Antibody Fv variants against the selenium metabolism protein YedF

The target is the bacterial sulfurtransferase-like selenium metabolism protein YedF: MKHTIVINSEFFGKGDDELGAKLMGSFLRTLLTSETKPDKIVFYNSGVKLLAEGSVMLDVLNDLNKSGVQLVACGTCVGFFKLDDKVARDRVSNMQEIVGVLMNSGSVVTV

The starting Fv, numbered sequentially along its heavy (H:) and light (L:) chains, is: VH: QVQLVQSGAEVKKPGASVKVSCKASGYTFTDGSIHWVRQAPGQGLEWMGYIMLLMGTTKYNEKFRGKATMTSDTSASTAYMELSSLRSDDTAVYYCARIALTGYSMDYWGQGTTVTVSS VL: DIVMTQSPSTLSASVGDRVTITCKASQDILFFLAWYQQKPGKAPKLLISDATKLESGVPSRFSGSGSGTEFTLTISSLQPDDFATYFCQQSRSNPLTFGQGTKLEIK

The predicted pose of the binder on its target:
């Protein structure tokens, strides 16, 4: 069964943004040490900022990728935030691919 | 209890290299990262970079790329930093410090290793 | 790079005084700020994490405040043990950066 996590904001959960920023780091670092990992993580809206150069989460995300997790970023979102030169091009996708990922996953969790 | 113990002081000549060790105990070594911080005599603190210990991923402050090489030995619970092509302005105290898996601050520090570069 | 600027660079004070040290970030760092104390010949010691969280074993006369771009470390009643150099440090963005330090001296 394919498991997909959606990160649709730079902040974990909805509520306090400062707490959400803290929780995002806790979530990703804990996920890295977990025996069970998703097949893909899809990023859109401000979530794409986590994949940009300078992000303190980028090295954790790269290690998740090395462990077998595919990282998929919304290209429209990358362009909106002017991150075209800061996000690895092989991770940038379009909405058609993202819809395909979401519809063909057995489990989709938004955090 | 968490402890970081660094190797002893080193005196080196210009052009040599030095490898500083940082042995960790009291926590799961592969959880989190080891950061290296430099302090020249009478100066402030400079972040040099880190090694994330689960997979050995490194990040360098660009000021120290090519000067510093950070490695680890998981079986010995030890992180290393090697400084190459030493110059007199590399004379400093070098600290290792950890950032815990869920933290953001350097909560435990090694005692520091003085590296002196002189002719 | 995010520049961390502390003020003052040197502060002279007497035992019992209330002192404040300010740290300003060149960009919004939310609450990703730590304060460290360093005595001569010793490693830095973490006092405050997440801008305001007092670390275990740190006396309650120390407090941190602020978020975003301006932060303050306060010592409500100075003790002899508090004469040291203090550093702020941001962890919002790589590279991690420290303030230049504030030396707190006995008057």
């Amino acid at each position: 069964m394919k498991h997909t996590i959606v990160i649709n904001s730079e902040f974990f959960g909805k509520g306090d943004d400062e707490l959400g920023a803290k929780l995002m780091g806790s979530f990703l670092r804990t996920l890295l040490t977990s025996e069970t990992k998703p097949d893909k993580i899809v990023f859109y809206n401000s979530g794409v900022k986590l994949l940009a150069e300078g992000s303190v989460m980028l090295d954790v995300l790269n290690d998740l990728n090395k462990s077998g997790v595919q990282l998929v970023a919304c290209g429209t979102c990358v362009g909106f935030f002017k991150l075209d030169d800061k996000v690895a091009r092989d991770r940038v996708s379009n909405m058609q691919e993202i819809v395909g990922v979401l519809m063909n996953s057995g489990s989709v969790v938004t955090v | 209890q968490v402890q970081l113990v660094q190797s002893g002081a080193e005196v080196k000549k210009p052009g040599a290299s030095v490898k500083v060790s940082c042995k960790a105990s009291g926590y799961t070594f592969t959880d989190g990262s080891i950061h290296w911080v430099r302090q020249a005599p009478g100066q402030g603190l400079e972040w040099m970079g880190y090694i994330m210990l689960l997979m050995g991923t490194t990040k360098y402050n660009e000021k120290f790329r090519g000067k510093a090489t950070m490695t680890s030995d998981t079986s010995a619970s030890t992180a290393y930093m090697e400084l190459s092509s030493l110059r007199s302005d590399d004379t400093a105290v070098y600290y290792c410090a950890r950032i815990a898996l869920t933290g953001y601050s350097m909560d435990y520090w090694g005692q520091g290793t003085t590296v002196t570069v002189s002719s | 790079d995010i520049v961390m600027t502390q003020s003052p660079s040197t502060l002279s004070a007497s035992v019992g005084d209330r002192v404040t040290i300010t740290c300003k970030a060149s960009q919004d760092i939310l609450f990703f700020l730590a304060w460290y104390q360093q005595k001569p010949g010793k490693a830095p010691k973490l006092l405050i994490s997440d801008a305001t969280k007092l670390e275990s074993g740190v006396p309650s006369r120390f407090s941190g405040s602020g978020s975003g771009t301006e932060f303050t470390l306060t010592i409500s009643s100075l003790q002899p043990d508090d004469f040291a150099t203090y550093f702020c440090q941001q962890s919002r963005s790589n590279p991690l950066t420290f303030g230049q330090g504030t030396k707190l001296e006995i008057k």

Every structure and binding effect described here is a computational prediction rather than a measurement.

The first mutant combines H:M52→G and L:F31→P. H:M52 rests against target D59 and V60, and L:F31 against target E18 and K22. Our calculations indicate that the pair disfavors complex formation, so the start remains the running best. No reliable bound structure emerges. Glycine may leave a gap and proline may distort CDR-L1, but their effects cannot be separated.

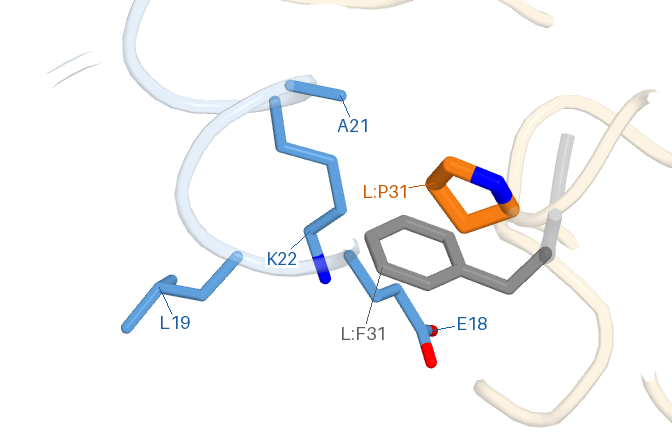
L:F31→P near target E18, L19, A21 and K22, with the old side chain gray, the new one orange and target residues blue. Dashes in these pictures mark polar contacts in a single prediction; the discussion ignores those that don't recur across predictions.

L:S91→V and L:N94→L both alter CDR-L3. L:S91 grazes target V56, while L:N94 shares a backbone-to-backbone hydrogen bond with target G54. With these edits included, the binder is predicted to underperform the running best. Its placement is uncertain, so no particular contact explains the loss.

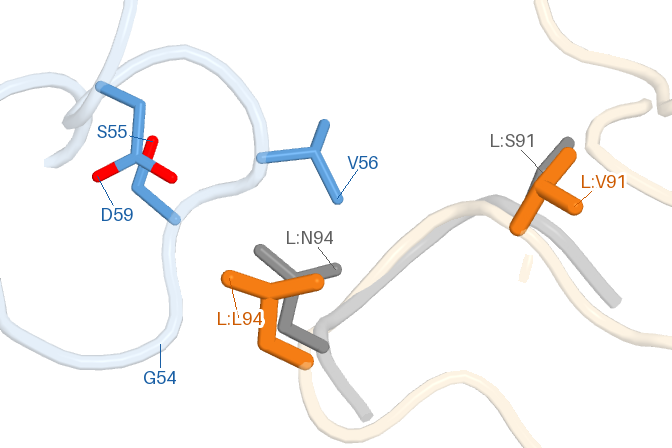
L:N94→L and L:S91→V beside target G54, S55, V56 and D59.

L:S93→L replaces a serine that hydrogen-bonds to the backbone of target G54. The predicted hold on the target is tighter, and this mutant becomes the running best. The leucine gives up that bond and only brushes target G54 and V56, so the contacts do not readily explain the gain.

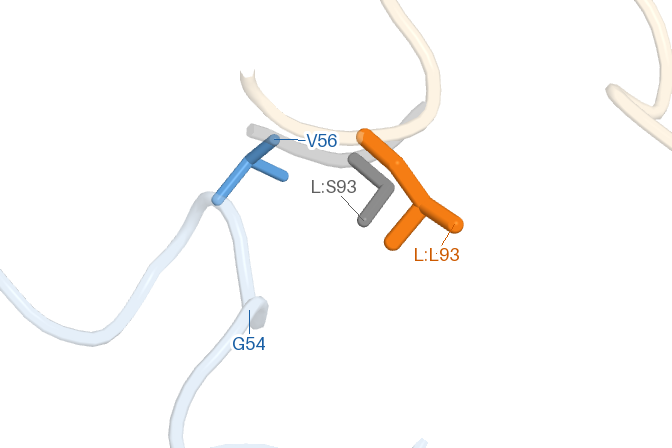
L:S93→L beside target G54 and V56.

L:N94→L is now made alone, at an asparagine that lightly touches target G54, S55 and V56 in the running best. By our calculations, it strongly disfavors complex formation and is dropped. The model finds no dependable binding mode. A small polar side chain may suit the backbone of this target loop better than a hydrophobic one.

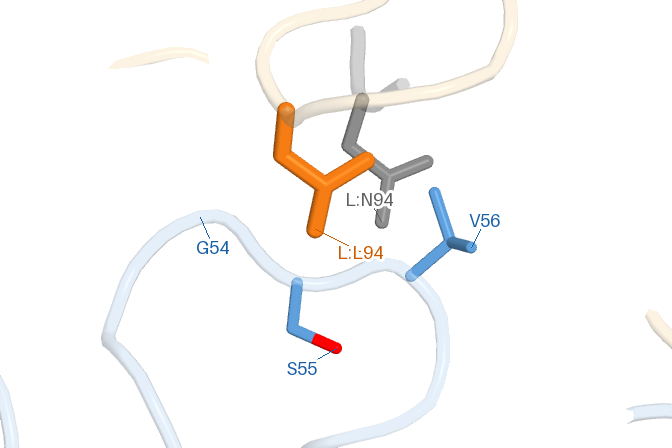
L:N94→L beside target G54, S55 and V56.

H:T57→M comes with L:F32→W. H:T57 contacts target D59 and hydrogen-bonds to target D63, while L:F32 lies against target A21 and K22. A binder carrying both is expected to fall far short of the running best. The complex is poorly defined. Loss of the threonine hydroxyl, or extra bulk at either site, could be responsible.

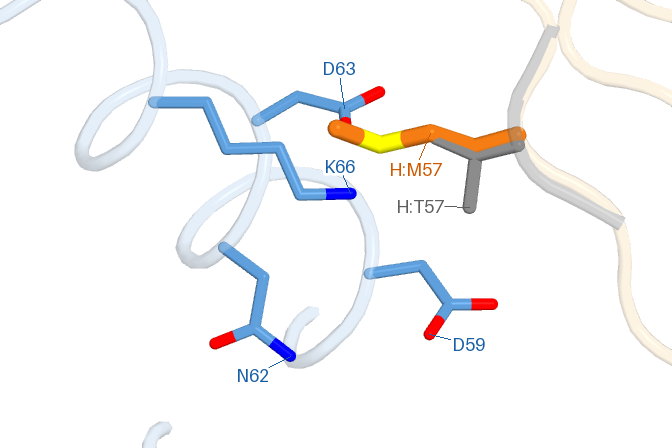
H:T57→M, laid onto the earlier design's pose, with target D59, N62, D63 and K66.

L:F31→W enlarges a ring that meets target E18, L19 and K22, and L:N94→F replaces the asparagine skimming target G54 to V56. The computed hold is much looser. No trustworthy structure results, though crowding is plausible, and the phenylalanine may share leucine's apparent mismatch at L:94.

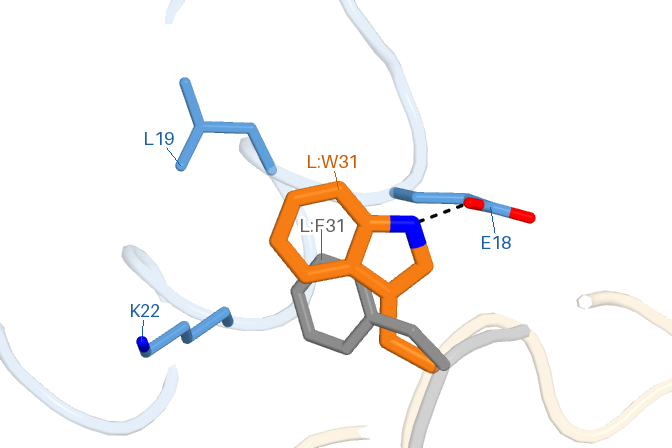
L:F31→W near target E18, L19 and K22.

H:Y104→D and L:D50→Q change two partners of target K22. H:Y104 hydrogen-bonds to its backbone and leans on both it and target R29, while L:D50 forms a salt bridge with the lysine. Calculations indicate that the pair strongly disfavors complex formation. The new contacts are uncertain, but removing an aromatic surface and a complementary charge probably leaves the lysine poorly held.

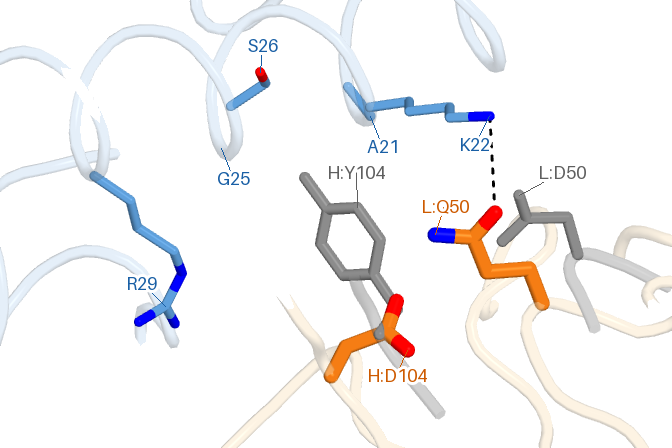
H:Y104→D and L:D50→Q with target A21, K22, G25, S26 and R29.

H:L101→D and H:G103→T sit in CDR-H3. Both original residues hydrogen-bond to target R29 through their backbones, and the leucine also lies against target R29 and T33. With both edits, the binder is predicted to trail the running best badly. It cannot be placed reliably. Aspartate might attract the arginine, but lost nonpolar contact or lost glycine flexibility may outweigh that.

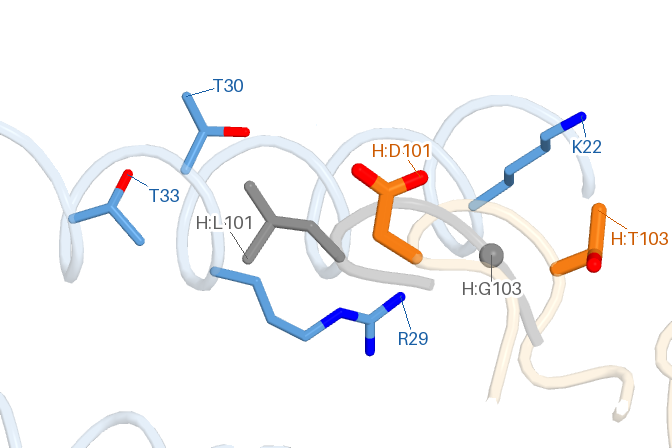
H:L101→D and H:G103→T, laid onto the earlier design's pose, with target K22, R29, T30 and T33.

H:M55→K puts a charge where methionine lies against target D63 and K66. The modelled hold is much looser, and no clear bound arrangement appears. Repulsion from target K66, or the cost of partly burying a charge, may exceed any attraction to target D63.

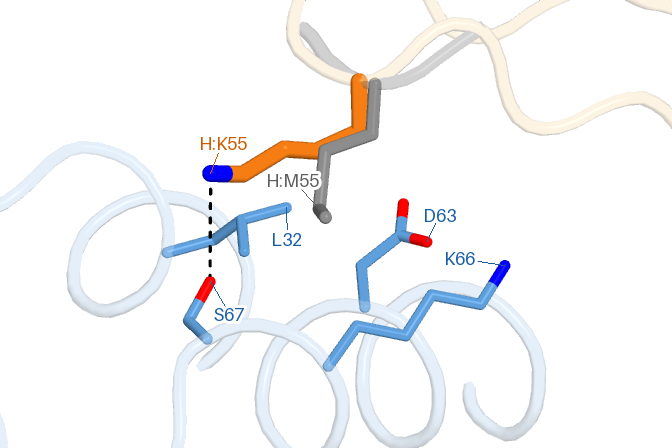
H:M55→K near target L32, D63, K66 and S67.

H:M52→V shortens the side chain against target D59 and V60, while L:F31→H changes the ring against target E18, L19 and K22. Our calculations show complex formation to be strongly disfavored, with no well-defined structure. Valine, like glycine, may lack methionine's reach, although the histidine could also contribute.

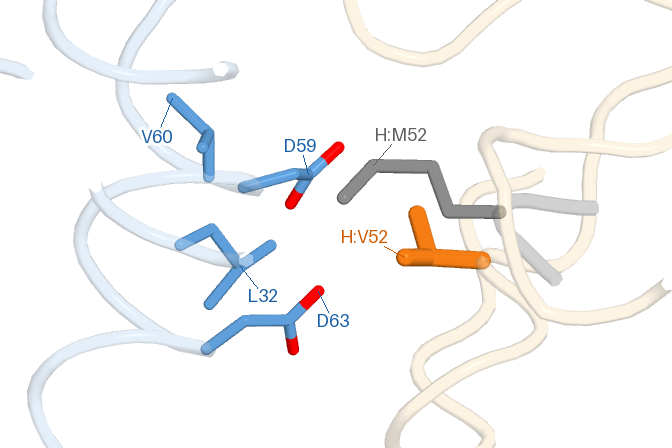
H:M52→V near target L32, D59, V60 and D63.

H:Y50→F removes a hydroxyl that hydrogen-bonds to target D59, and L:F32→M replaces the ring on target A21 and K22. With these included, the binder is expected to greatly underperform the running best. Its position on the target is unresolved. The hydrogen bond, the flat ring or both may be hard to replace.

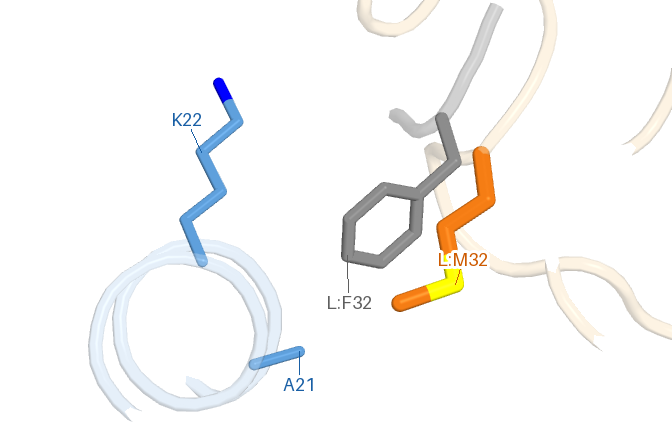
L:F32→M beside target A21 and K22.

H:L54→V trims a side chain touching target L32, and L:F31→N replaces the ring against target E18, L19 and K22. The predicted hold is tighter, and both edits join the running best. H:V54 still meets target L32, while L:N31 keeps contact with target E18 and hydrogen-bonds to target K22 through both backbone and side chain. Elsewhere, framework L:S67 gains a hydrogen bond to target E18, H:Y104 gains one to the backbone of target S26, and H:T57 settles against target D63. A small polar residue plausibly suits the charged patch beside L:31, though neither edit is tested alone.

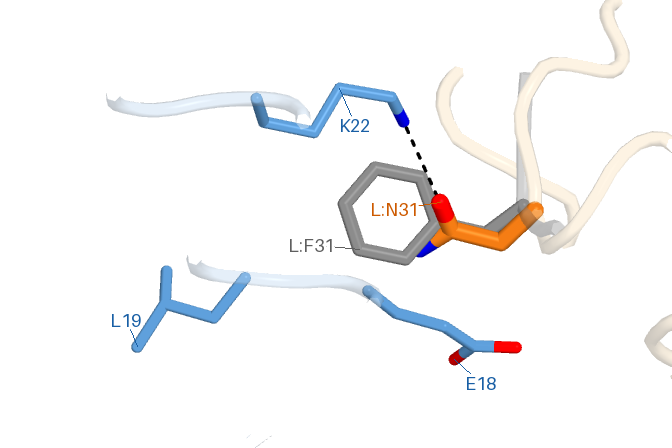
L:F31→N near target E18, L19 and K22.

H:L101→Q and L:L30→R replace two leucines, the first against target R29 and T33 and the second against target E18. The calculations indicate that together they strongly disfavor complex formation, and they yield no credible complex. These sites may prefer nonpolar contact with the carbon stems of charged side chains over polar pairing with their tips.

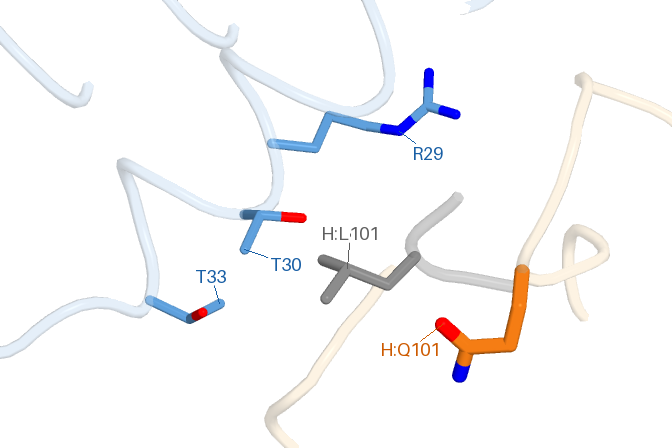
H:L101→Q, laid onto the earlier design's pose, with target R29, T30 and T33.

H:K59→V replaces a lysine salt-bridged to target D59, and H:T102→L replaces a threonine resting on target S26. With both included, the binder is predicted to outbind the running best, which it replaces. H:V59 only grazes target D59, and H:L102 lightly touches target S26, R29 and T30. H:Y50 now presses against target D59 and H:M52 reaches target D63. H:T57 gains a hydrogen bond to target K66 while easing off target D63, and the backbone bonds from H:L101 and H:G103 to target R29 disappear. The gain may reflect a resettling of CDR-H2 more than direct contact by either new side chain.

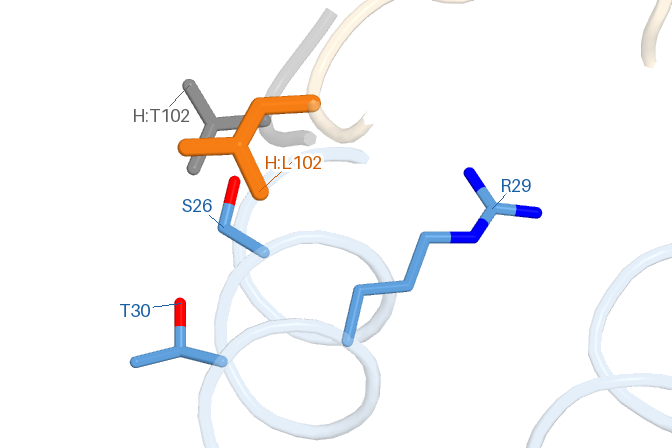
H:T102→L near target S26, R29 and T30.

L:S91→R and L:R92→G shift an arginine one place along CDR-L3. L:S91 skims target V56, and L:R92 forms a salt bridge with target E10. The computed hold is much looser. L:R91 lands near the like-charged target R29, and L:G92 merely brushes target V56. L:N31 loses its hydrogen bond to target K22, and L:F32 its contact there. Repulsion and the missing salt bridge are both likely costs.

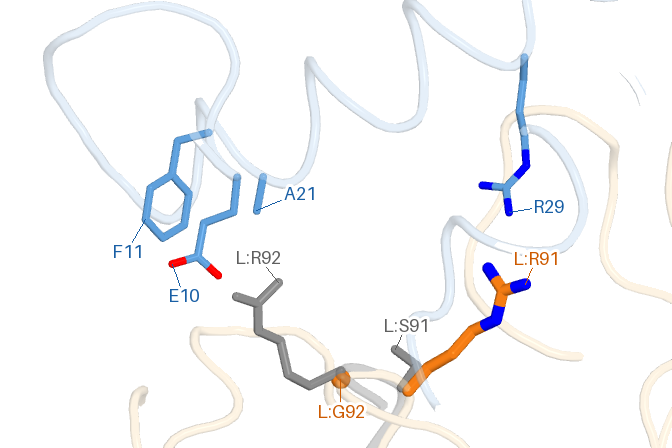
L:R92→G and L:S91→R with target E10, F11, A21 and R29.

H:T57→K is paired with L:L30→M. The threonine contacts target D59 and hydrogen-bonds to target D63 and K66, and the leucine touches target E18. Our calculations indicate that the pair strongly disfavors complex formation, leaving the bound geometry unclear. Lysine may be too long for the threonine's bonds and may repel target K66. The methionine's share is unknown.

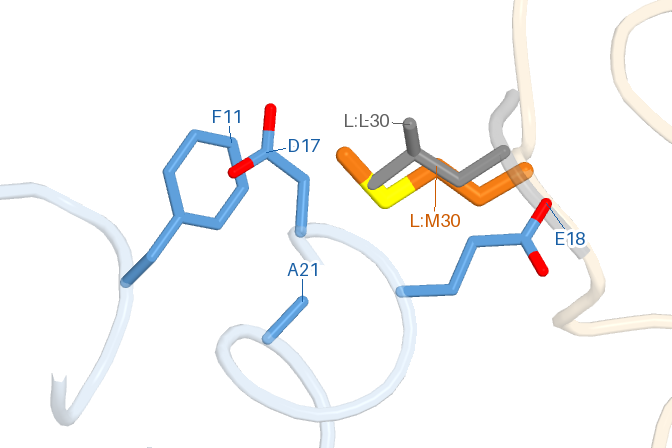
L:L30→M near target F11, D17, E18 and A21.

L:L30→N and L:N31→F alter neighbors that both contact target E18, with L:N31 also hydrogen-bonding to target K22. With these edits, the binder is expected to fall far below the running best. L:N30 only grazes target F11, while L:F31 covers target F11, D17, E18 and A21 without bonding to the lysine. The heavy chain gains contacts at target R29, L32 and T33, but H:M55 and H:T57 lose target K66. Reversing the order of nonpolar and polar residues may shift the whole Fv unfavorably.

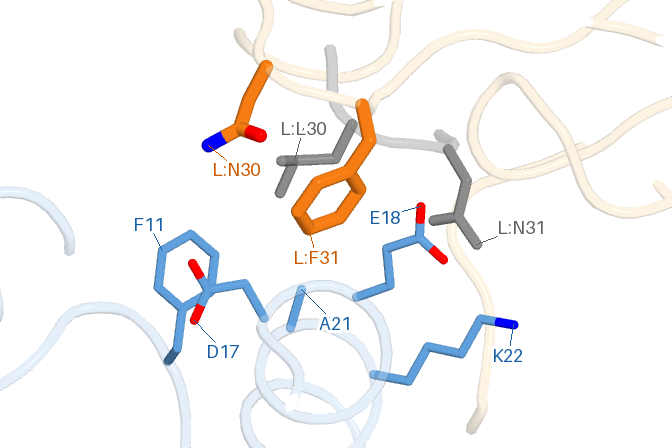
L:N31→F and L:L30→N with target F11, D17, E18, A21 and K22.

H:L101→Y and H:Y104→L exchange residue types within CDR-H3. H:L101 rests on target R29, and H:Y104 lies along target K22 and hydrogen-bonds to its backbone. The predicted hold is much looser. H:Y101 contacts target R29 and T33 and bonds to the arginine's backbone. H:L104 still touches target K22 but makes no hydrogen bond, and L:S67 loses its bond to target E18. The new contacts apparently do not offset these losses.

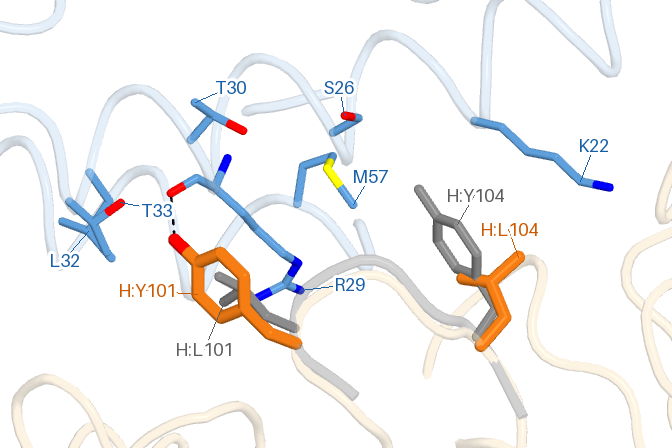
H:L101→Y and H:Y104→L with target K22, S26, R29, T30, L32, T33 and M57.

The best design overall carries H:L54→V, H:K59→V, H:T102→L, L:F31→N and L:S93→L. It is predicted to bind far better than the start, with a confidently modelled interface. Its sequence is: VH: QVQLVQSGAEVKKPGASVKVSCKASGYTFTDGSIHWVRQAPGQGLEWMGYIMLVMGTTVYNEKFRGKATMTSDTSASTAYMELSSLRSDDTAVYYCARIALLGYSMDYWGQGTTVTVSS VL: DIVMTQSPSTLSASVGDRVTITCKASQDILNFLAWYQQKPGKAPKLLISDATKLESGVPSRFSGSGSGTEFTLTISSLQPDDFATYFCQQSRLNPLTFGQGTKLEIK

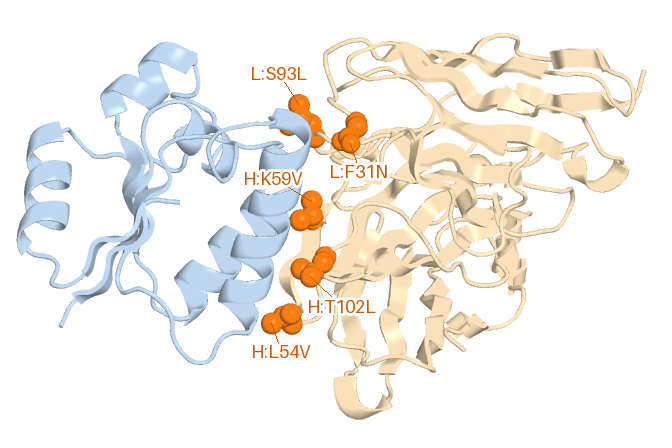
The whole final complex, with the target pale blue, the binder pale orange and side chains that differ from the start as orange spheres.

On this largely helical site, the predictions favor a binder that surrounds target K22 with aromatic H:Y104 and L:F32, acidic L:D50 and small, polar L:N31, while L:L30 and L:S67 meet target E18. Along the target helix from D59 to K66, they favor hydroxyls at H:Y50 and H:T57 and long, uncharged side chains at H:M52 and H:M55. Aliphatic H:V54 and H:L101 suit target L32 and R29 respectively, L:R92 pairs with target E10, and L:L93 with polar L:N94 suits the loop at target G54.

The clearest things to avoid, each tested alone, are lysine at H:55 and leucine at L:94. Paired edits argue less directly against shortening H:52, lengthening H:57, replacing H:L101 or L:L30 with polar residues, and placing a positive charge near target R29. Although the site is rich in charge, the predictions often favor neutral side chains fitted against its charged residues over added opposite charges.